A binder for the DUF4265 domain-containing protein from Cronobacter faces a mixed surface, where aromatic and aliphatic side chains lie beside acidic ones. The chemical problem is to cover the greasy parts without taking water from charged groups and leaving them unpartnered.

Target sequence: MLNNSAFDSQYIKATYHLNQDDDGYELDNIPFFVYGVSKGDVLAFQKNKDEFVASSVLKNNGHSTMRMYMNVEHRKNAVIYALQLLGGFTNSAVTSPLFSLDIPPEISFAAIDRFLKEKMNEGILDYEDACLQHAGIDAERIKQCKALINIKYFNH

Starting nanobody (VHH): QVQLVESGGGLVQAGGSLRLSCAASGSSFIPLRMGWYRQAPGKERELVAAIFQSGSTRYADSVKGRFTISRDNAKNTVYLQMNSLKPEDTAVYYCNFITEDLSTPVNLAGSYWGKGTPVTVSS

The two are predicted to dock like this:
Amino acid sequence: MLNNSAFDSQYIKATYHLNQDDDGYELDNIPFFVYGVSKGDVLAFQKNKDEFVASSVLKNNGHSTMRMYMNVEHRKNAVIYALQLLGGFTNSAVTSPLFSLDIPPEISFAAIDRFLKEKMNEGILDYEDACLQHAGIDAERIKQCKALINIKYFNH
Amino acid sequence: QVQLVESGGGLVQAGGSLRLSCAASGSSFIPLRMGWYRQAPGKERELVAAIFQSGSTRYADSVKGRFTISRDNAKNTVYLQMNSLKPEDTAVYYCNFITEDLSTPVNLAGSYWGKGTPVTVSS
Repeated sequence: MLNNSAFDSQYIKATYHLNQDDDGYELDNIPFFVYGVSKGDVLAFQKNKDEFVASSVLKNNGHSTMRMYMNVEHRKNAVIYALQLLGGFTNSAVTSPLFSLDIPPEISFAAIDRFLKEKMNEGILDYEDACLQHAGIDAERIKQCKALINIKYFNH
Repeated sequence: QVQLVESGGGLVQAGGSLRLSCAASGSSFIPLRMGWYRQAPGKERELVAAIFQSGSTRYADSVKGRFTISRDNAKNTVYLQMNSLKPEDTAVYYCNFITEDLSTPVNLAGSYWGKGTPVTVSS
């Protein structure tokens, strides 16, 4: 049985912008393809042959990350704009219905989550939790989010 | 370079069942979401069901309880089991994969579509 400290997959391969820290490297962009990390987290890295791969999360910094999948693609820019007005930051590929959302620790997770749930119920988008660090989030939701991390690395 | 092929469509009477399949060929991608859309004549394409990398699923309200999406990761194949079909389900059904594209130095998300498989539900 994998334990939560075993979210120490020896390798996390993703696109990062990093600032070096005494304890590791701080992630300074919004993760796009991985679960279990957010902007501002401090990561341990290992050089594996010709690549620099994250091996564990050393410290969280309070950001939460979500991924949005647009079902009504022409509504994407309006949704992004609304999320930005709520205080979120987005990372989006130009032609993709997929984008990621950074929620800084000082920004209301509840307000953003309520907006996203409304749009999901309208059929405009689906969204998923990639990394949840805000206080006050339902414990079962956090547990399910952490299980996604284990499932992803276990299947790869 | 991912190619998607749908199968399993056809003509069926109301109340009947069909099972759609969509197989992906190609390499150098990681599926993030696999899904089924449908488009009836004169209407916009709409999401019917989706299955995420995590195994989580989503369904349009109009098909909840009647349709089931599933996947076979080893075969890069997604399925849609359609039960209790209604004339309103008549459409061309398209599969869609949203993937991480591993073929370039910059990992980008790609969206790939099948050519569609027609489904007709007669009353």

Every structure and binding outcome here is predicted by computer, and none is measured. Numbering is sequential along each chain, not by an antibody scheme. Residues are the binder's unless marked as the target's. Each variant is built on and compared with the incumbent, the best design so far.

## Three tyrosines

What does Phe52Tyr + Arg58Tyr + Ala109Tyr do? In CDR2, Phe52 rests on target Tyr69, Asp126 and Glu128, and Arg58 hydrogen-bonds to target Tyr127's backbone. Ala109 in CDR3 touches target Leu98.

The variant is expected to hurt binding badly, and no reliable complex emerges. Crowding is plausible, but no single edit can be blamed.

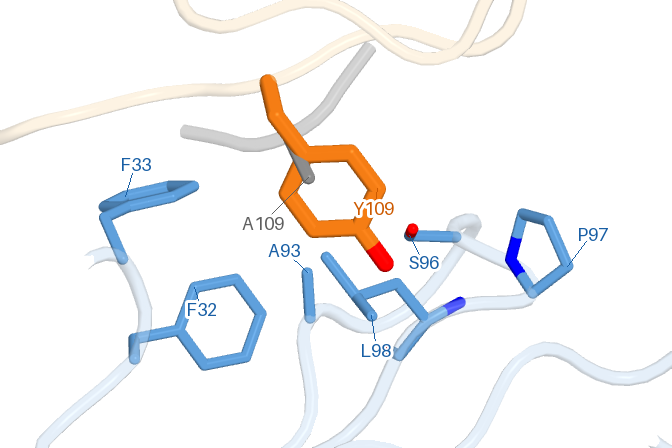
Ala109Tyr, overlaid on the earlier pose near target Phe33, Pro97 and Leu98, with the old side chain gray, the new one orange and target residues blue. These views use one predicted model apiece and draw its polar contacts as dashes; the description keeps to bonds found in a majority of the models.

## Charges in CDR1

How does Leu32Glu + Arg33Gln + Ile98Pro fare? Leu32 lies against target Phe33. Arg33 touches target Tyr69, hydrogen-bonds to target Asn71 and forms a salt bridge with target Asp126. Ile98 in CDR3 meets target Tyr69 and Pro97.

It is expected to hurt severely, leaving the binder's placement uncertain. Removing a positive charge and adding a negative one probably suits this acidic site poorly, and proline may distort the backbone.

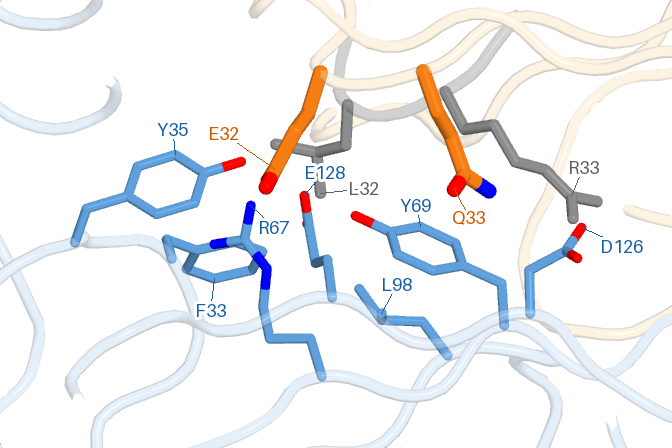
Leu32Glu + Arg33Gln, overlaid on the earlier pose near target Phe33, Tyr69 and Asp126.

## Two rings and an amide

What about Phe52Tyr + Ile98Tyr + Glu100Gln? Phe52 and Ile98 both contact target Tyr69, while Glu100 in CDR3 leans on target Phe33.

A large loss is expected, with no dependable pose. Two enlarged side chains may not fit around the same target ring.

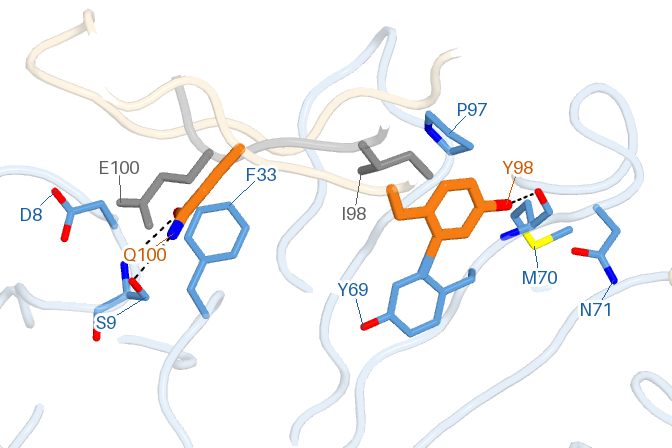
Ile98Tyr + Glu100Gln near target Phe33, Tyr69 and Pro97.

## Around target Phe33

Does Leu32Met + Glu100Thr + Leu108Phe matter? Leu32 and Glu100 sit against target Phe33, which Leu108 in CDR3 only grazes.

It is expected to make little difference, so the starting design stays. Met32 adds contact with target Arg67, Tyr69 and Leu98, and Thr100 hydrogen-bonds to target Tyr11. The binder shifts and Arg58 loses its backbone bond, perhaps offsetting these gains.

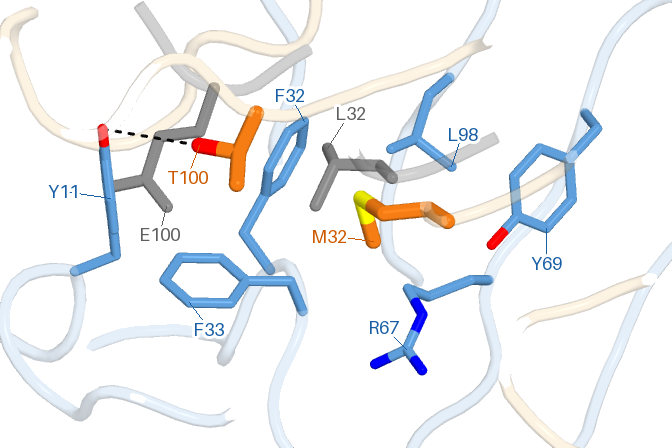
Leu32Met + Glu100Thr near target Tyr11, Phe33, Tyr69 and Leu98.

## Two charges removed

What follows from Arg33Thr + Glu100Phe? Arg33 pairs with target Asp126, and Glu100 touches target Phe33.

The pair is expected to hurt greatly and yields no trustworthy complex. Threonine cannot replace the salt bridge, though the new ring may also contribute.

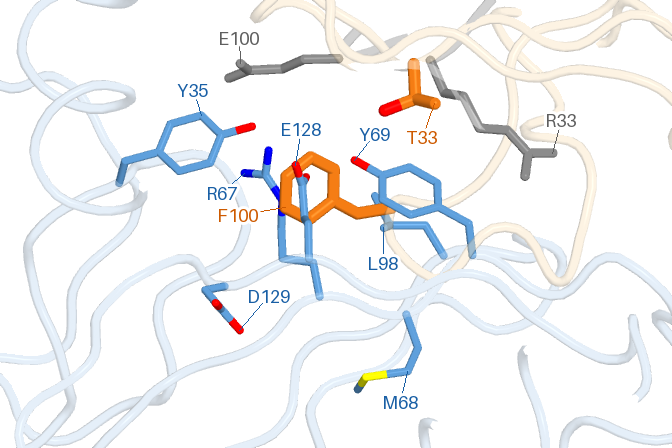
Arg33Thr + Glu100Phe, overlaid on the earlier pose near target Tyr69, Leu98 and Glu128.

## Tryptophan and glycine

How does the site take Arg33Trp + Ala109Gly? Arg33 engages target Tyr69, Asn71 and Asp126, and Ala109's methyl group meets target Leu98.

Binding is expected to suffer heavily, with no credible pose. Three different replacements of Arg33 now share this result, suggesting its charge and reach matter, although each comes with other edits.

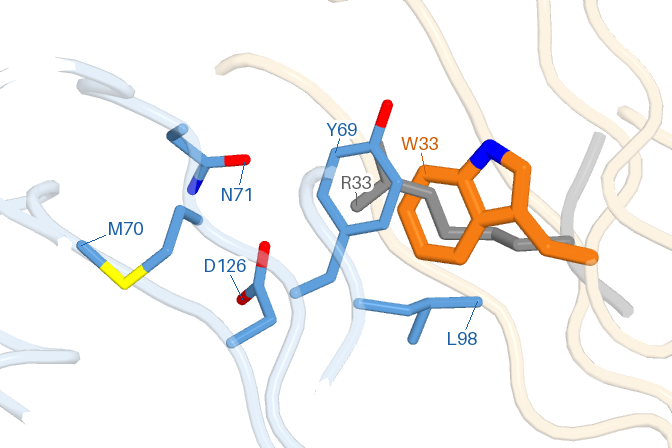
Arg33Trp near target Tyr69, Asn71 and Asp126.

## An acid in CDR3

What does Leu108Glu do alone? Leu108 makes only glancing contact with target Phe33.

This edit is expected to help greatly, and the variant becomes the incumbent. Glu108 is just as peripheral, but the binder shifts and Arg58's backbone bond moves from target Tyr127 to target Met120. Glutamate may suit an exposed position better, but the contacts do not explain so large a gain.

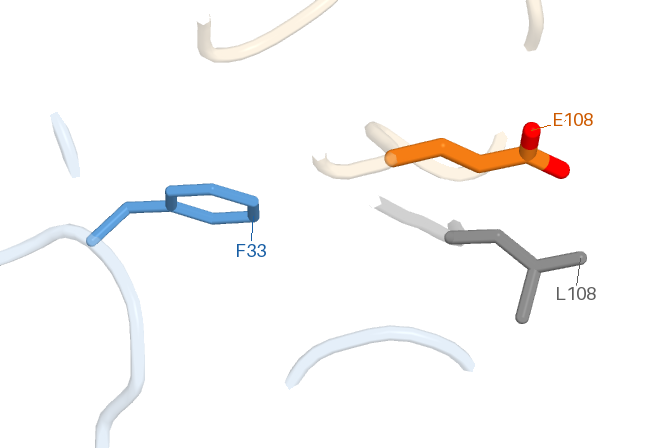
Leu108Glu beside target Phe33.

## An edit in each loop

What comes of Ile30Ser + Arg58Lys + Pro105Phe? Ile30 in CDR1 touches target Tyr153, Arg58 bonds to target Met120's backbone and pairs with target Asp126, and Pro105 in CDR3 brushes target Tyr11.

The combination is expected to hurt. Ser30 and Phe105 find no lasting partners, while Lys58 bonds to target Tyr127's backbone without the salt bridge. Lost packing and lost charge pairing could both contribute.

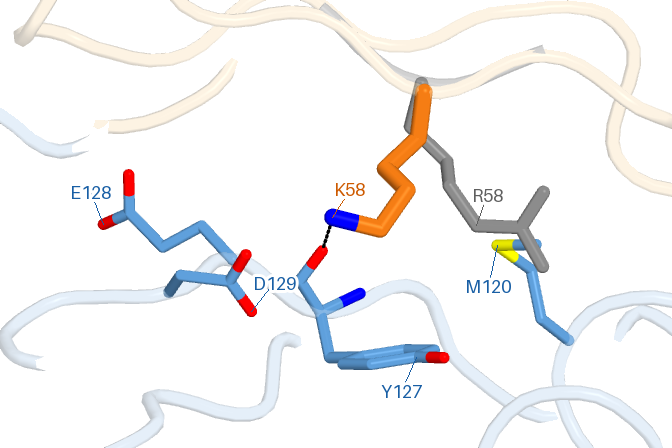
Arg58Lys near target Met120, Tyr127 and Asp129, with the old binder overlaid on the new pose.

## Positions 34, 53 and 109

How does Met34Ser + Gln53Arg + Ala109Val compare? Met34 in CDR1 has no steady target partner, Gln53 in CDR2 skims target Tyr35 and Tyr153, and Ala109 now lies on target Phe32 and Phe33.

The variant is expected to help, and all three edits carry forward. In a shifted pose, Val109 additionally reaches target Leu98 and Arg53 rests on target Tyr153, while Ser34 stays out of contact. Fuller packing is a plausible cause, but the credit cannot be divided.

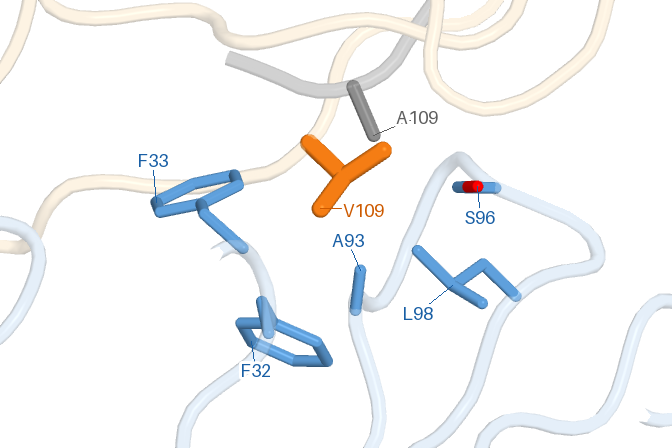
Ala109Val among target Phe32, Phe33 and Leu98.

## Leucine and serine

What happens with Glu100Leu + Thr104Ser? Glu100 hydrogen-bonds to target Tyr11 and lies against that residue and target Phe33. Thr104 in CDR3 makes no regular contact.

Expected to help, this pair gives the new incumbent. Leu100 settles against target Ile12 and Phe33, and the shift also brings Ile30 onto target Ile12. Ser104 gains no partner. Leucine probably suits this greasy patch better than a carboxylate, though it is not tested alone.

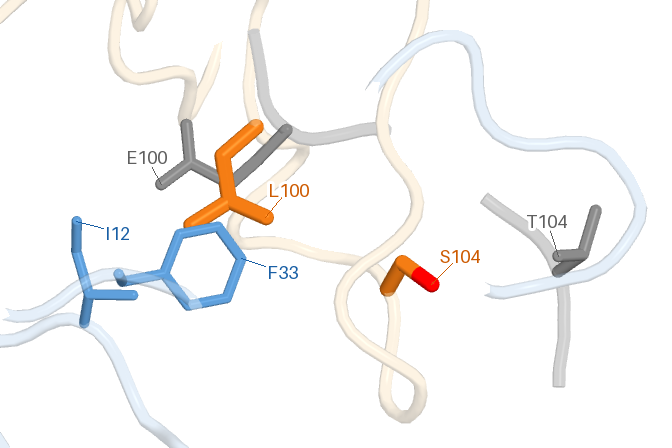
Glu100Leu + Thr104Ser with target Ile12 and Phe33, the old binder overlaid on the new pose.

## An amide at 111

What is the effect of Ser111Asn? Ser111 in CDR3 lightly touches target Glu73 and Pro97.

The edit is expected to hurt badly. Asn111 hydrogen-bonds to target Glu73 and presses on target Pro97, but the binder moves, losing the packing of Ile30 on target Ile12 and of framework Tyr37 on target Asn71. The local gain seems to cost the wider fit.

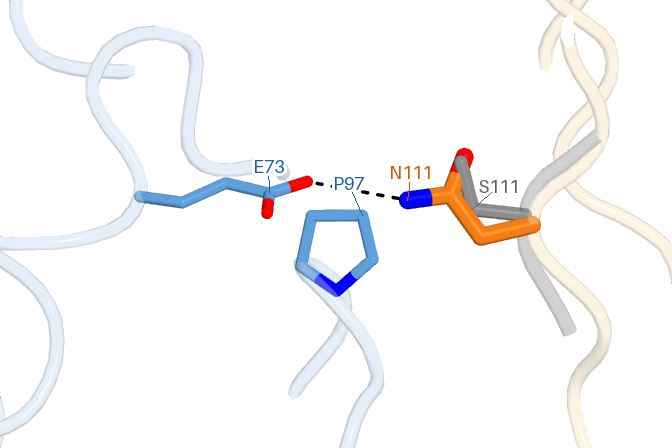
Ser111Asn beside target Glu73 and Pro97, with the old binder overlaid on the new pose.

## Positions 54, 99 and 108

Where does Ser54Asn + Thr99Ile + Glu108Pro lead? Ser54 in CDR2 touches target Tyr35 and Lys146, makes a backbone hydrogen bond to the former and also bonds to target Glu128. Thr99 and Glu108 in CDR3 have no steady partners.

No real change is expected, and the incumbent stands. Asn54 keeps only the packing on target Tyr35, while Ile99 and Pro108 make no lasting contact. Position 108 apparently does not need a negative charge.

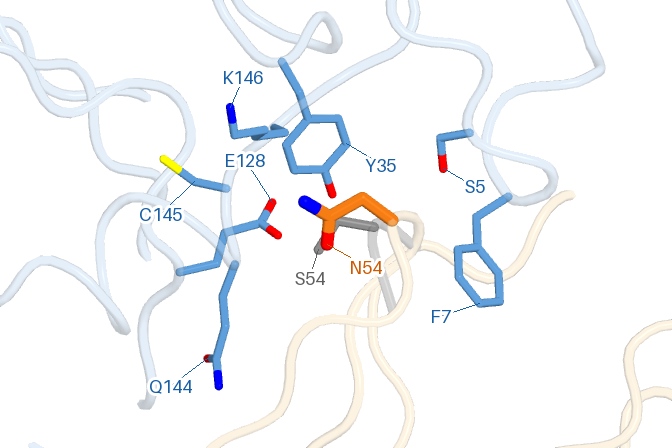
Ser54Asn near target Tyr35, Glu128 and Lys146.

## One added hydroxyl

What does Ala50Ser change? Ala50 in CDR2 just reaches target Asp126.

Small as it is, the edit is expected to hurt greatly. Ser50 hydrogen-bonds to target Asp126, but Tyr37 loses its own bond to that residue, and Ile30 and Leu32 lose packing as the binder shifts. The hydroxyl may compete with an established partner.

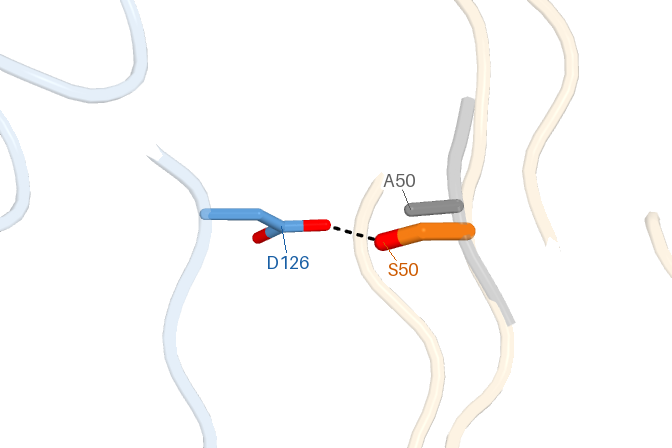
Ala50Ser beside target Asp126.

## Moving the aromatics

How does Phe52Asn + Leu100Tyr + Gly110Tyr perform? Phe52 spans target Tyr69, Asp126, Tyr127 and Glu128. Leu100 contacts target Ile12 and Phe33, and Gly110 in CDR3 grazes target Pro97.

A steep loss is expected. Asn52 retains only target Tyr69, Tyr100 retains only target Phe33, and Tyr110 finds no steady partner. The new rings apparently fail to replace the lost packing.

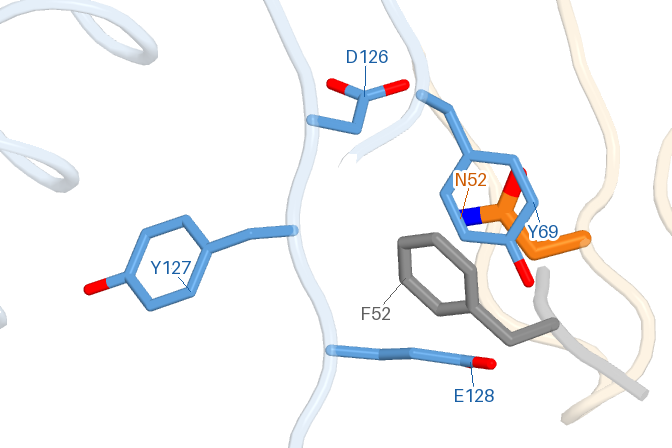
Phe52Asn near target Tyr69, Asp126, Tyr127 and Glu128.

## Asparagine and isoleucine

What does Ser54Asn + Thr99Ile do with Glu108 retained? Ser54 bonds to target Tyr35 and Glu128, and Thr99 has no regular contact.

The pair is expected to neither help nor hurt, and is not kept. Asn54 stays on target Tyr35 and bonds to target Gln144's backbone, perhaps partly replacing serine's bonds. Ile99 gains no partner.

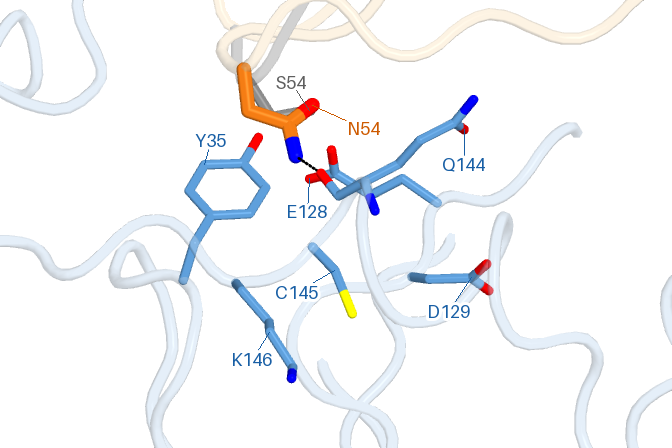
Ser54Asn near target Tyr35, Glu128 and Gln144.

## Around target Tyr69

What results from Leu32Phe + Ser56Pro + Ile98Thr? Leu32 and Ile98 both lie on target Tyr69, with Ile98 also reaching target Pro97. Ser56 in CDR2 skims target Glu128.

The variant is expected to hurt severely, and it docks differently. Phe32 moves to target Phe32, Phe33 and Leu98, Thr98 loses target Pro97, and Pro56 brushes target Tyr127. The aliphatic pair may help seat the binder, though proline could also disturb CDR2.

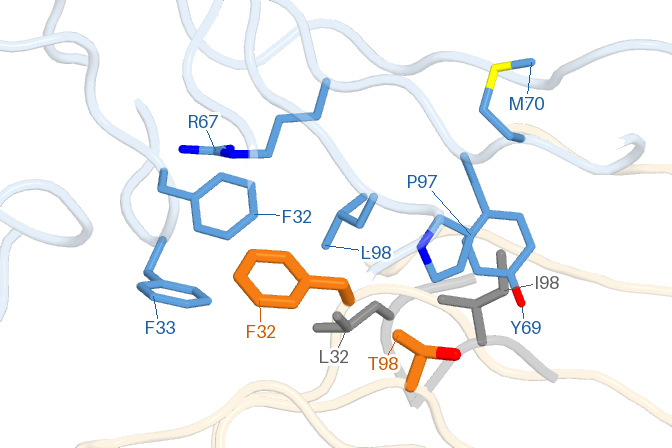
Leu32Phe + Ile98Thr near target Phe33, Tyr69, Pro97 and Leu98.

## A ring at 54

How does Ser54Tyr fare? Ser54 sits among target Tyr35, Glu128 and Lys146, hydrogen-bonding to the first two.

It is expected to hurt heavily. Tyr54 keeps only the packing on target Tyr35, and the shift costs Arg53 a bond to target Phe33's backbone. Since variants with asparagine lose the same two serine bonds without an overall penalty, bulk is the likelier problem.

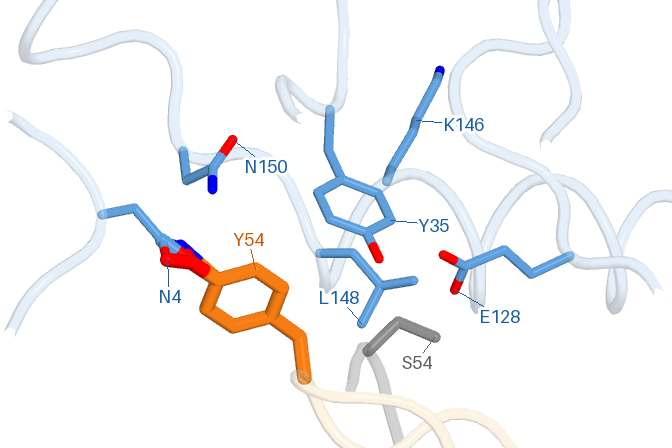
Ser54Tyr near target Tyr35, Glu128 and Lys146.

## Isoleucine at 99

What does Thr99Ile do by itself? Thr99 has no steady contact with the target.

Alone, it is expected to hurt. Ile99 gains no partner, while Leu32 loses target Tyr69, Leu100 loses target Ile12, and Asn107 loses a bond to target Lys13's backbone. The effect is probably indirect, and the contacts do not explain why it disappears alongside Ser54Asn.

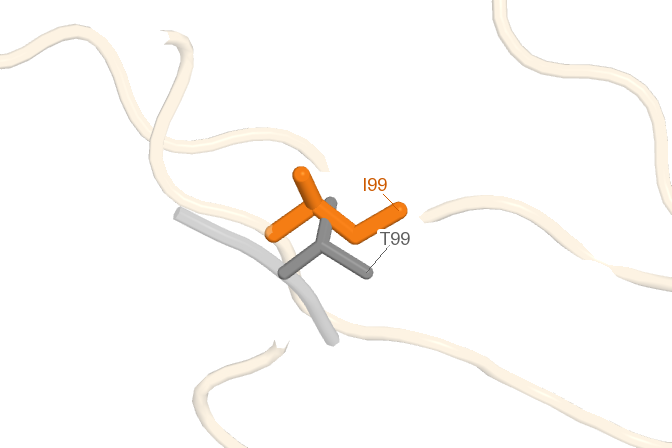
Thr99Ile, with no target residue near enough to draw.

## What this target wants

The best design carries Met34Ser + Gln53Arg + Glu100Leu + Thr104Ser + Leu108Glu + Ala109Val. It is predicted to bind far better than the starting design, with a confidently modelled interface.

Its sequence: QVQLVESGGGLVQAGGSLRLSCAASGSSFIPLRSGWYRQAPGKERELVAAIFRSGSTRYADSVKGRFTISRDNAKNTVYLQMNSLKPEDTAVYYCNFITLDLSSPVNEVGSYWGKGTPVTVSS

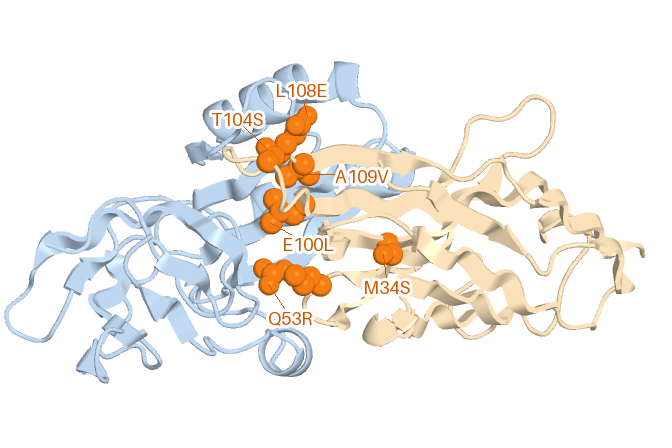
The whole final complex, with the target pale blue, the binder pale orange and side chains that differ from the start as orange spheres.

The predictions favor Arg33 and Tyr37 engaging target Asn71 and Asp126, with Phe52 spread across target Tyr69 and residues 126 to 128. Arg58 pairs with target Asp129, despite the like charge of target Arg141 nearby, and Arg53 bonds to target Gln10 and the backbone of target Phe33.

Aliphatic side chains suit the greasy patches: Ile30 on target Ile12, Leu100 on target Ile12 and Phe33, Leu32 and Ile98 on target Tyr69, and Val109 on target Pro97 and Leu98. These preferences rest mostly on combined edits.

Single edits argue for alanine at 50, serine at 54 and 111, threonine at 99, and glutamate over leucine at 108. The predictions discourage replacing Arg33, putting a large ring at 54, or adding a hydrogen bond that unseats the surrounding contacts.